A pair of adjacent histidines marks one loop of the binding site on this target, a DUF5666 domain-containing protein from Planctomycetota. The binder is a nanobody (VHH). Every structure and outcome here reflects a computational prediction of the interface, not a laboratory measurement.

The target sequence is: MPLPIAGEVEVTVTGSAPVSIHGDLYADLSVMVPGDEASTRTRVPVHVLPVGADGKHHLPGPGDRLVLRVLLGQVDGVRTPD

The starting nanobody is: QVQLQESGGGLVQPGGSLRLSCAASGRTIRDYLVSWFRQAPGKEREFVAVATSDGSGDFYADSVQGRFTVSRDDAKNTVYLQMNSLKPEDTAVYYCAITPGDIPLADADYWGQGTQVTVSA

Structure prediction before any mutation:
């Protein structure tokens, strides 16, 4: 199981792309979990991505480290690691 | 059936500003997402910004955070990219694109020809 069913997991972004679904924006992220040999894909709504100093959500780039909050097998929150 | 035409590129010094325009013809763009991408020599095309149809969900690449602003003028069928605090790493050909359906923005069906932005000391 590449992501936990519930809990927080720190990942490194290996790729990202914006996607439009019914006019709403999502980020398709490829992420690497420590200890795994392959990246895992996950789709997150833009509104859960971290907010920058400009007050806006931004698309993470390769090499960025994130903590994903997973609930019921879905990412429902994203933050930068401490 | 839609034509996109970018303009406003040029040579600027670091710290400078440029405003790019993406004018569409052949179809009104008011109900579509309009994206900006850029491609530097030897690199893959990368997402820069997207202007949503209602203006409420504009979204940016992390690398341009706080420096670039996208806007639209639906009466002129045009989208703009205001680029401030330009850096040499912003040097690229900038493309606009229209995403008409539920697809990755990079897979858009309609692209402009590109406009060159060069940021050089």
């Amino acid at each position: 199981m590449p992501l936990p069913i519930a809990g927080e997991v720190e990942v490194t972004v290996t790729g990202s792309a914006p996607v439009s679904i019914h006019g709403d924006l999502y980020a398709d992220l490829s992420v690497m979990v420590p200890g795994d040999e392959a990246s895992t894909r996950t789709r997150v709504p833009v509104h859960v991505l971290p907010v920058g100093a400009d007050g806006k959500h931004h698309l993470p780039g390769p090499g960025d480290r994130l903590v994903l909050r997973v609930l019921l097998g879905q990412v429902d929150g994203v933050r930068t690691p401490d | 059936q839609v034509q996109l035409q970018e303009s406003g590129g040029g040579l600027v010094q670091p710290g400078g500003s440029l405003r790019l325009s993406c004018a569409a013809s052949g179809r009104t763009i008011r109900d579509y997402l309009v994206s900006w991408f850029r491609q530097a020599p030897g690199k893959e095309r990368e997402f820069v910004a997207v202007a949503t149809s209602d203006g409420s969900g504009d979204f940016y690449a992390d690398s341009v955070q706080g420096r670039f602003t996208v806007s639209r003028d639906d009466a002129k069928n045009t989208v703009y990219l205001q680029m401030n605090s330009l850096k040499p790493e912003d040097t690229a050909v900038y493309y606009c694109a229209i995403t008409p359906g539920d697809i990755p923005l990079a897979d858009a069906d309609y692209w402009g020809q590109g406009t060159q932005v060069t940021v050089s000391a």

Numbering runs sequentially along each chain, not by an antibody scheme. Those histidines are the target's H57 and H58, and the nanobody meets their loop with CDR2 and the adjoining framework, while CDR3 follows the target from P18 to H22. Each candidate is built from and compared with the incumbent, the best design so far.

What happens when the nanobody takes G57S and D102N together? The candidate ranks worse, and the starting design stays. Originally G57 grazes target L25, while D102 rests against target I21 and H22 and hydrogen-bonds to the H22 backbone. The mutant cannot be placed reliably, so its contacts cannot show which mutation is responsible.

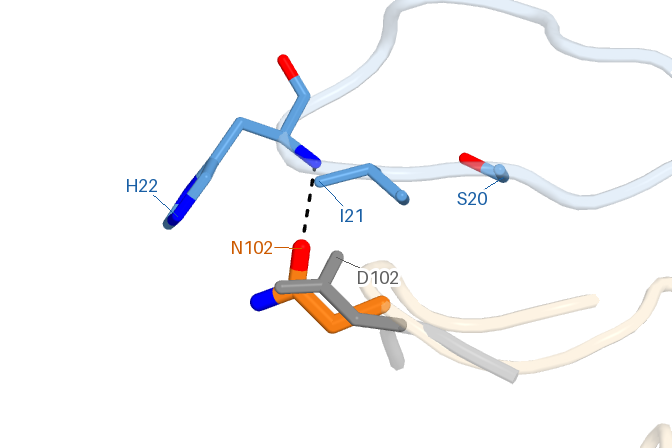
Binder mutation D102N near target S20, I21 and H22, with the old side chain in gray, the new one in orange and target residues in blue. Here and below, any dashes link polar atoms that lie close in one sampled model; the text follows the consensus of the predictions, so the two can differ.

How does I103K, a positive charge in CDR3, fare? It ranks better and becomes the incumbent. Both residues make a backbone-to-backbone hydrogen bond with target S20. Elsewhere, binder F59 loses its packing against target L25, and binder L105 against V19 and S20, so the contacts do not explain the gain.

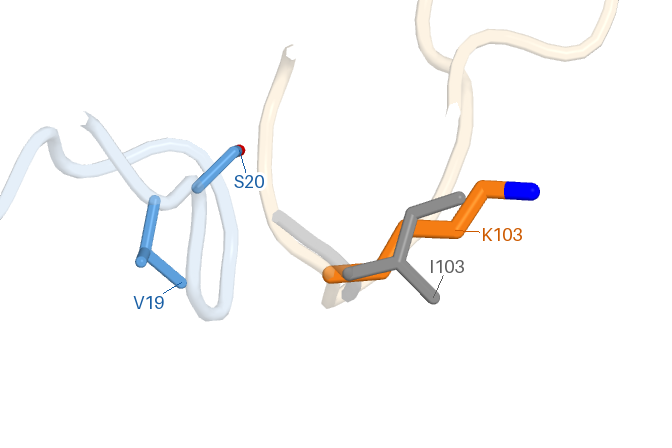
Binder mutation I103K beside target V19 and S20.

What about S53L and F59L, both in CDR2? The modelled interface improves, and both are kept. Position 53 has no consistent target contact before or after. Leucine at binder position 59 retains target V46, H57, H58 and the target's own L59, trading L49 for L25, while framework F68 and T69 gain hydrogen bonds to target K56. A smaller hydrophobic side chain may let the framework settle closer, though neither mutation is tested alone.

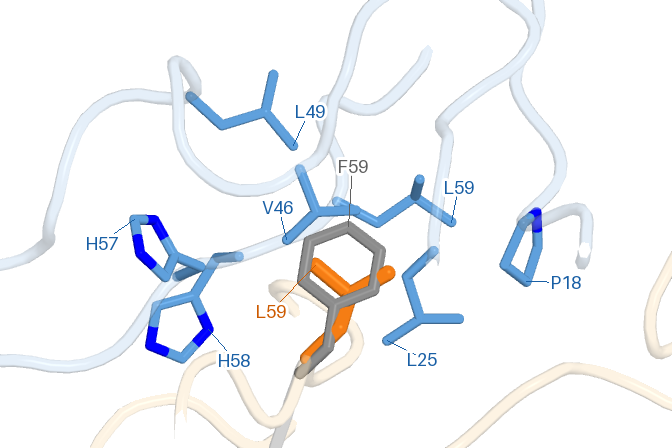
Binder mutation F59L among target L25, V46, L49, H57, H58 and L59.

Where does K103V, a short, branched hydrophobic replacement, lead? It is predicted to weaken binding, so lysine stays. The backbone bond to target S20 persists, leaving the contacts silent on the cause, though valine resembles the isoleucine that also ranks below lysine.

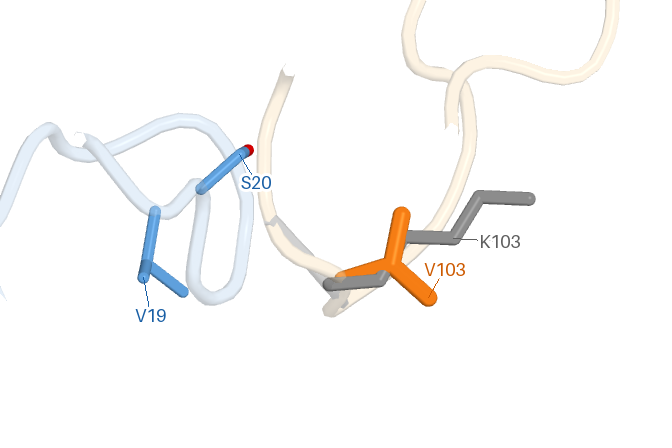
Binder mutation K103V beside target V19 and S20.

What does G57S do by itself? This candidate ranks better and takes over. Glycine brushes target L25, V46 and H57, and serine adds a light touch on H47, which may account for the gain. Suspicion for the earlier paired result shifts toward D102N, although the surrounding design now differs.

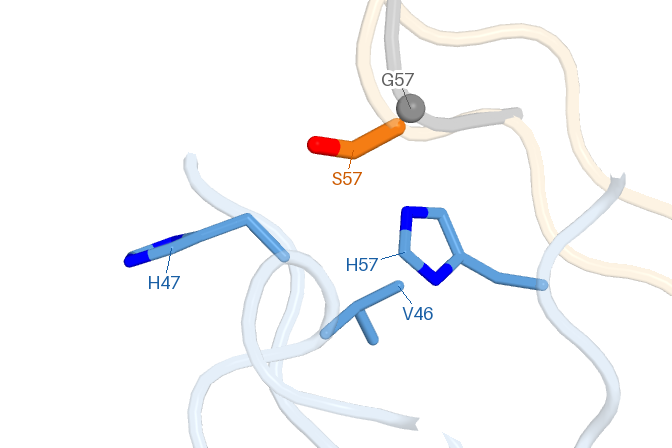
Binder mutation G57S near target V46, H47 and H57.

How does the site respond to an aromatic ring, with K103Y? The modelled interface deteriorates, and the mutation is dropped. Tyrosine keeps the main-chain bond to target S20, but its ring finds no new partner. Whatever favors lysine is not visible in these contacts.

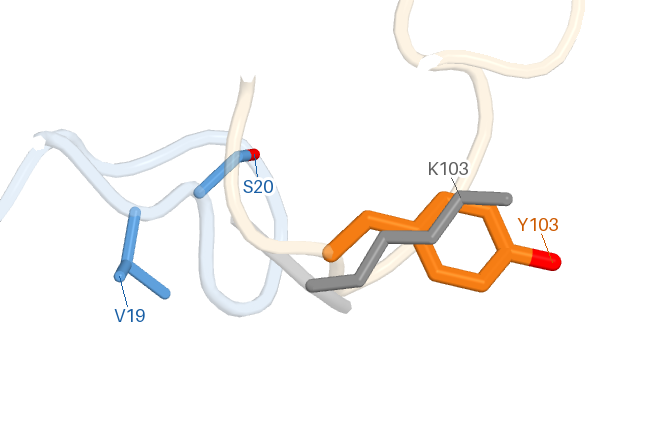
Binder mutation K103Y beside target V19 and S20.

Does removing a methyl group with T52S matter? The ranking is about the same, so the incumbent stands. Threonine packs against target L25, which serine only skims. Binder L59 also loses L25, and D102 its packing on target H22, but binder L33 picks up L25, perhaps compensating.

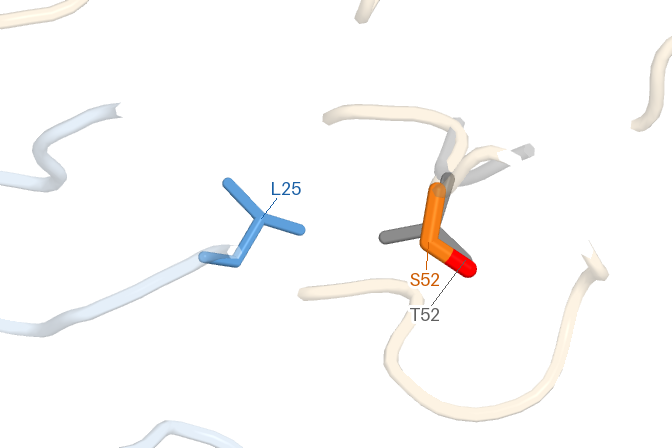
Binder mutation T52S next to target L25.

What comes of pairing K103H with P104I? The pair ranks worse and is set aside. Histidine preserves the backbone bond to target S20, and isoleucine adds only a faint touch on A17 to proline's light contacts with P18 and V19. Binder D102 loses a hydrogen bond to target H22, while binder A61 gains one to H58 and binder L105 packs against V19. Losing lysine is a plausible cause, given the single mutations at 103.

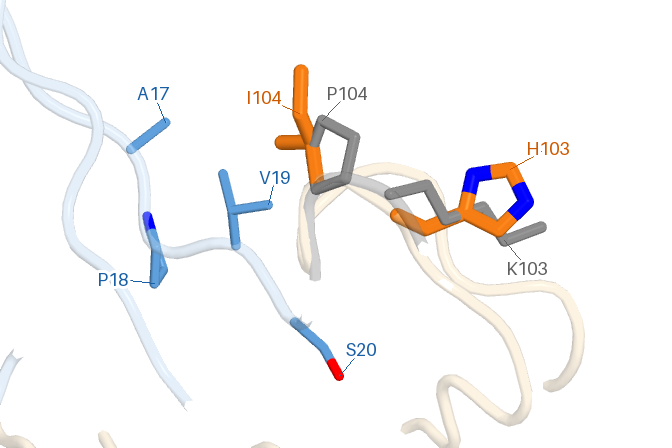
Binder mutations K103H and P104I along target A17, P18, V19 and S20.

What if D102M swaps an acid for a flexible hydrophobic chain? Predicted binding is essentially unchanged, and aspartate stays. Methionine still lies against target I21 and H22 but gives up the hydrogen bonds to H22. New packing of binder L33 on target G23 and L25, and a bond from A61 to target H58, may offset that loss.

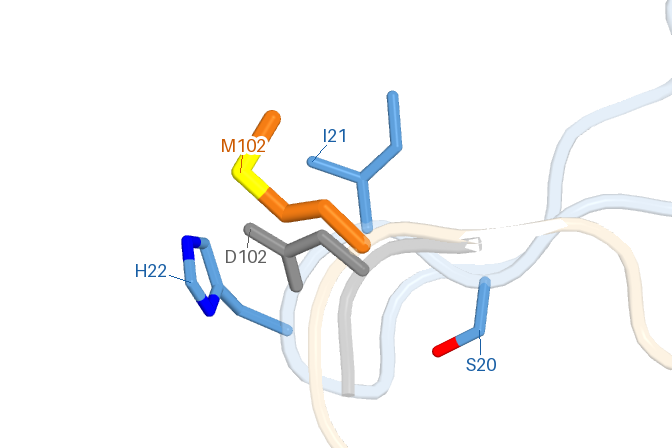
Binder mutation D102M near target S20, I21 and H22.

And if T52G removes a side chain altogether? The candidate ranks about level and is not adopted. Glycine scarcely reaches target L25, and binder F47, L59 and D102 each lose some packing. Meanwhile binder L33 gains target G23 and L25, and binder L53 gains G23, suggesting that neighbors can cover for a smaller residue here.

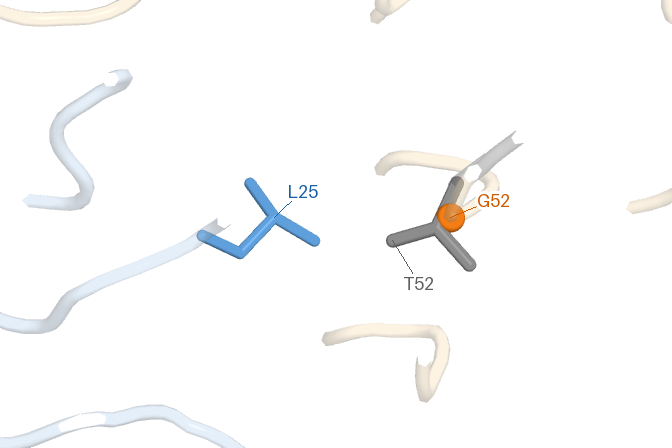
Binder mutation T52G next to target L25.

How does the nanobody handle L59Y? It ranks far worse, so leucine remains. Leucine nestles among target L25, V46, H57, H58 and L59, whereas the tyrosine mutant has no dependable modelled position. Phenylalanine fits here in the starting design, so the added hydroxyl may be too bulky or polar, but no contacts confirm this.

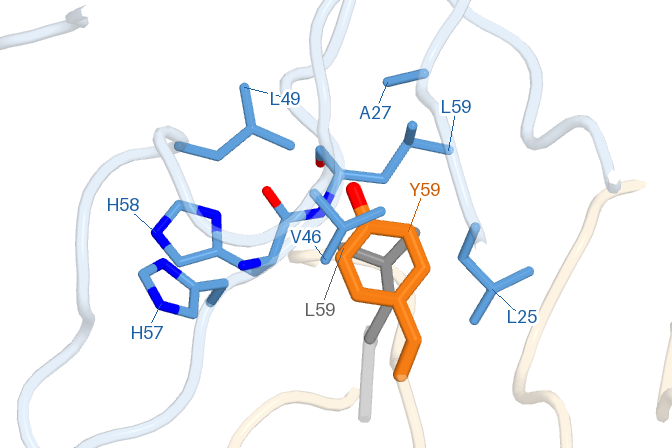
Binder mutation L59Y among target L25, A27, V46, L49, H57, H58 and L59.

What follows from L33P together with L59I? The modelled interface deteriorates sharply, and both are discarded. Proline loses the contact that L33 makes with target S20, and isoleucine keeps leucine's partners except target L25. Proline may distort the CDR1 backbone, or isoleucine's branching may fit poorly, and this candidate cannot separate the two.

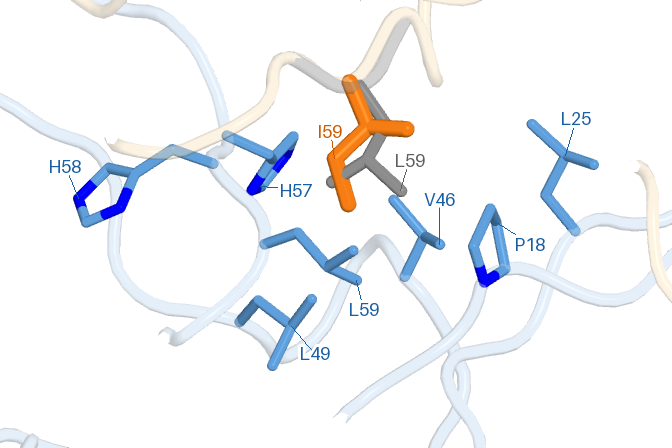
Binder mutation L59I among target L25, V46, H57, H58 and L59.

How do L33E and D102H work out? They are predicted to weaken binding and are not kept. Glutamate replaces packing on target S20 with a hydrogen bond and also leans on L25. Histidine still touches target H22 but loses I21 and aspartate's hydrogen bonds. That thinner contact, or a charge beside hydrophobic L25, could be the cost.

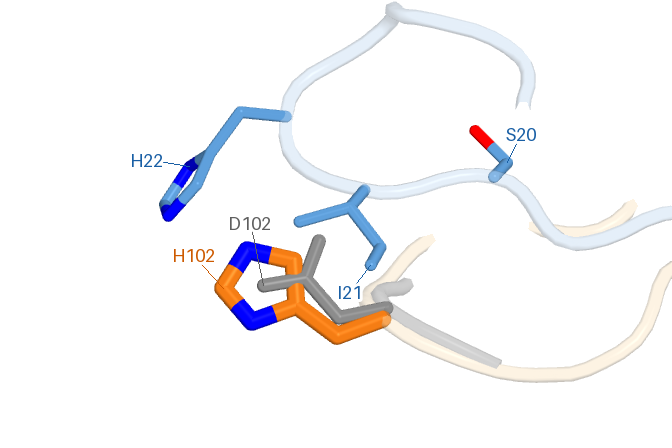
Binder mutation D102H near target S20, I21 and H22.

What is the effect of K103T with P104F? The ranking hardly moves, and the incumbent holds. Threonine maintains the backbone bond to target S20, while phenylalanine packs against target A17, V19 and D28, well beyond proline's light touch. Binder D102 loses a bond to target H22 as binder A61 gains one to H58. The ring may be making up for the missing lysine.

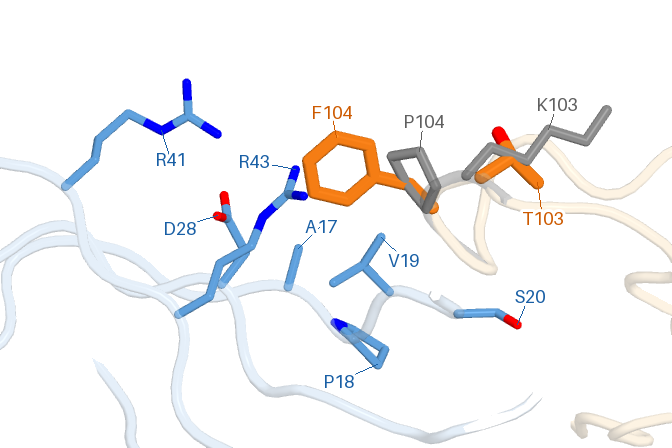
Binder mutations P104F and K103T with target A17, P18, V19, S20 and D28.

Where do L59S and G101I take the design? The candidate ranks far worse, and neither mutation is retained. Serine holds on to target H57 but loses L25, V46, H58 and L59. Isoleucine, like glycine, only grazes target S20, and binder L105 gains packing against target V19. The lost hydrophobic packing at binder position 59 seems the likelier cause, though replacing a flexible glycine could also strain CDR3.

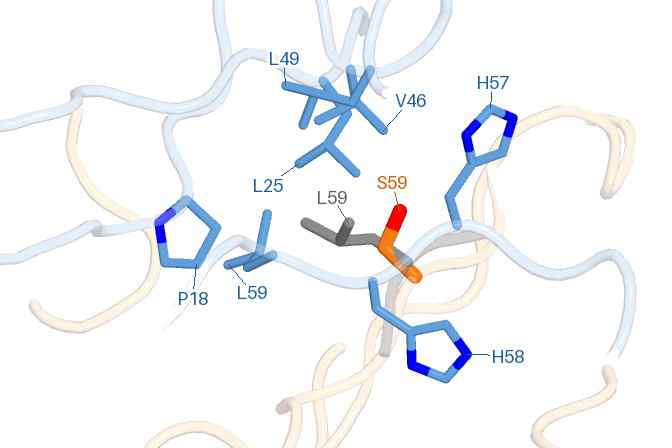
Binder mutation L59S among target L25, V46, H57, H58 and L59.

What happens when T52S returns alongside Y32A? This candidate ranks better and becomes the incumbent. Neither residue at 32 holds a steady target contact. As before, binder positions 52 and 59 loosen on target L25 while binder L33 takes it up, but now binder L53 also rests on target G23 and the binder's G101 backbone bonds to S20. Since T52S alone is neutral, Y32A probably contributes, alone or in combination, perhaps by giving the loops room to settle.

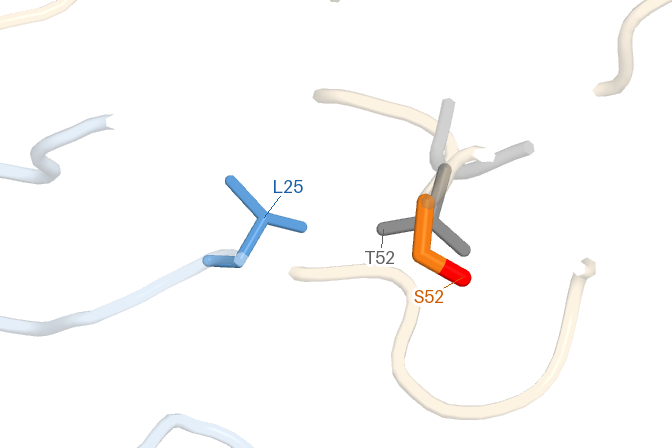
Binder mutation T52S next to target L25.

How does L33I combine with P104Y? The modelled interface is about as good as before, so the incumbent stays. Isoleucine keeps target L25 and trades S20 for G23. Where proline makes only light contact, tyrosine lies against target A17, V19 and D28 and hydrogen-bonds to D28 and R41. Binder G101 loses its bond to target S20, which may cancel some of the benefit of these added contacts.

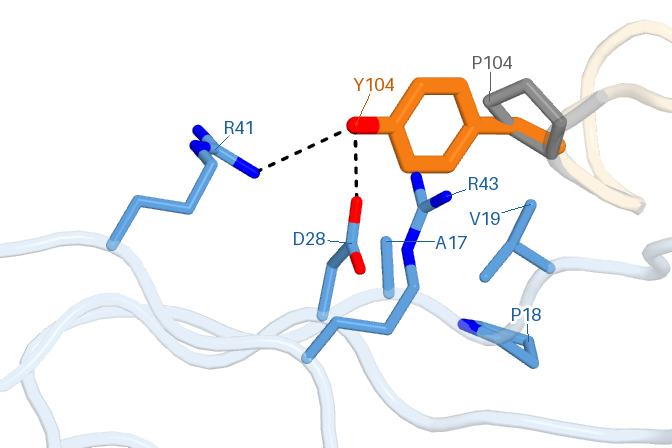
Binder mutation P104Y with target A17, V19, D28 and R41.

What if L33I comes with T99V instead? The pair ranks about the same and is not carried forward. Here isoleucine retains target S20 and L25 and adds G23, while valine, like threonine, just brushes S20. Binder L105 gains packing against target L25, but binder G101 again loses its bond to S20, so gains and losses may balance.

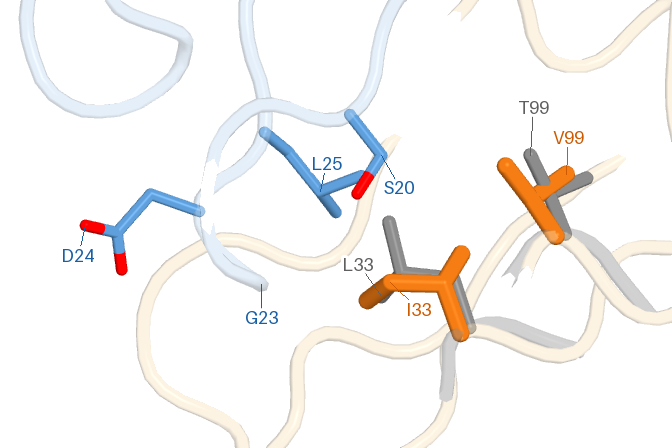
Binder mutations L33I and T99V near target S20, G23 and L25.

And what of L33I with L105V? Predicted binding stays about level, and the incumbent remains. Isoleucine matches leucine's contacts with target S20 and L25. Valine keeps the backbone bond to target P18 and the packing against P18 and V19 but no longer reaches S20, and binder G101 also loses its bond there. The hold on P18 and V19 may be what matters most at position 105.

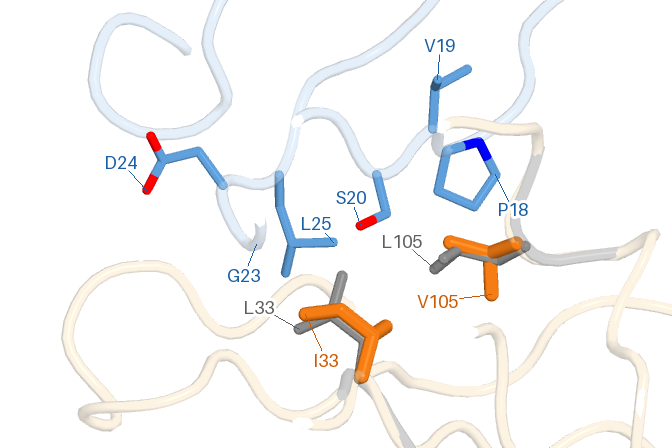
Binder mutations L105V and L33I near target P18, V19, S20 and L25.

The best design overall carries Y32A, T52S, S53L, G57S, F59L and I103K. It ranks far better than the starting nanobody, and its interface is predicted with confidence.

Its sequence is: QVQLQESGGGLVQPGGSLRLSCAASGRTIRDALVSWFRQAPGKEREFVAVASLDGSSDLYADSVQGRFTVSRDDAKNTVYLQMNSLKPEDTAVYYCAITPGDKPLADADYWGQGTQVTVSA

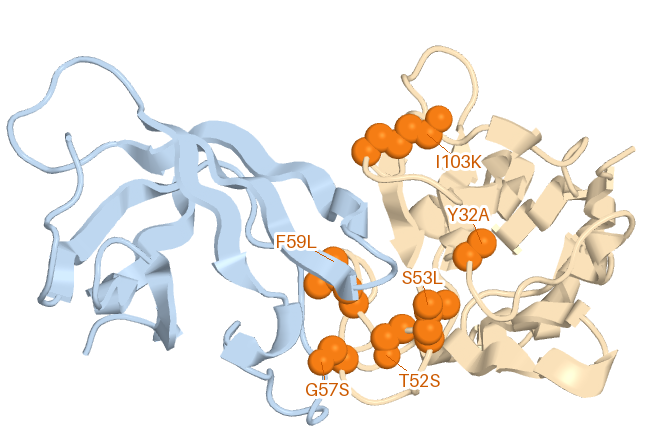
The whole final complex, with the target in pale blue, the binder in pale orange and the side chains that differ from the start as orange spheres.

So what does this target want from a binder? The predictions favor leucine at binder position 59, against target V46, H57, H58 and L59. Tyrosine there ranks far worse, as do the pairs containing serine or isoleucine. Nearby, the framework supplies hydrogen bonds to the same target loop through Y60, A61, G66, F68 and T69, and serine is preferred to glycine at binder position 57, beside target H47. Hydrophobic binder residues at 33 and 50 cover target L25, which seems to leave position 52 free to be small, and alanine at 32 with serine at 52 is a favored combination.

Along target P18 to H22, the predictions favor a CDR3 held by backbone hydrogen bonds at 103 and 105, with leucine or valine at 105. Lysine at 103 ranks above isoleucine, valine and tyrosine, for reasons the contacts do not reveal. Aspartate or methionine suits 102, where both reach target I21 and H22, while aromatic rings at 104 add contacts without a net gain in the pairs tried. Asparagine or histidine at 102, proline or glutamate at 33, isoleucine at 101 and histidine at 103 with isoleucine at 104 are best treated with caution, although each appears only in a lower-ranking pair and cannot be blamed alone.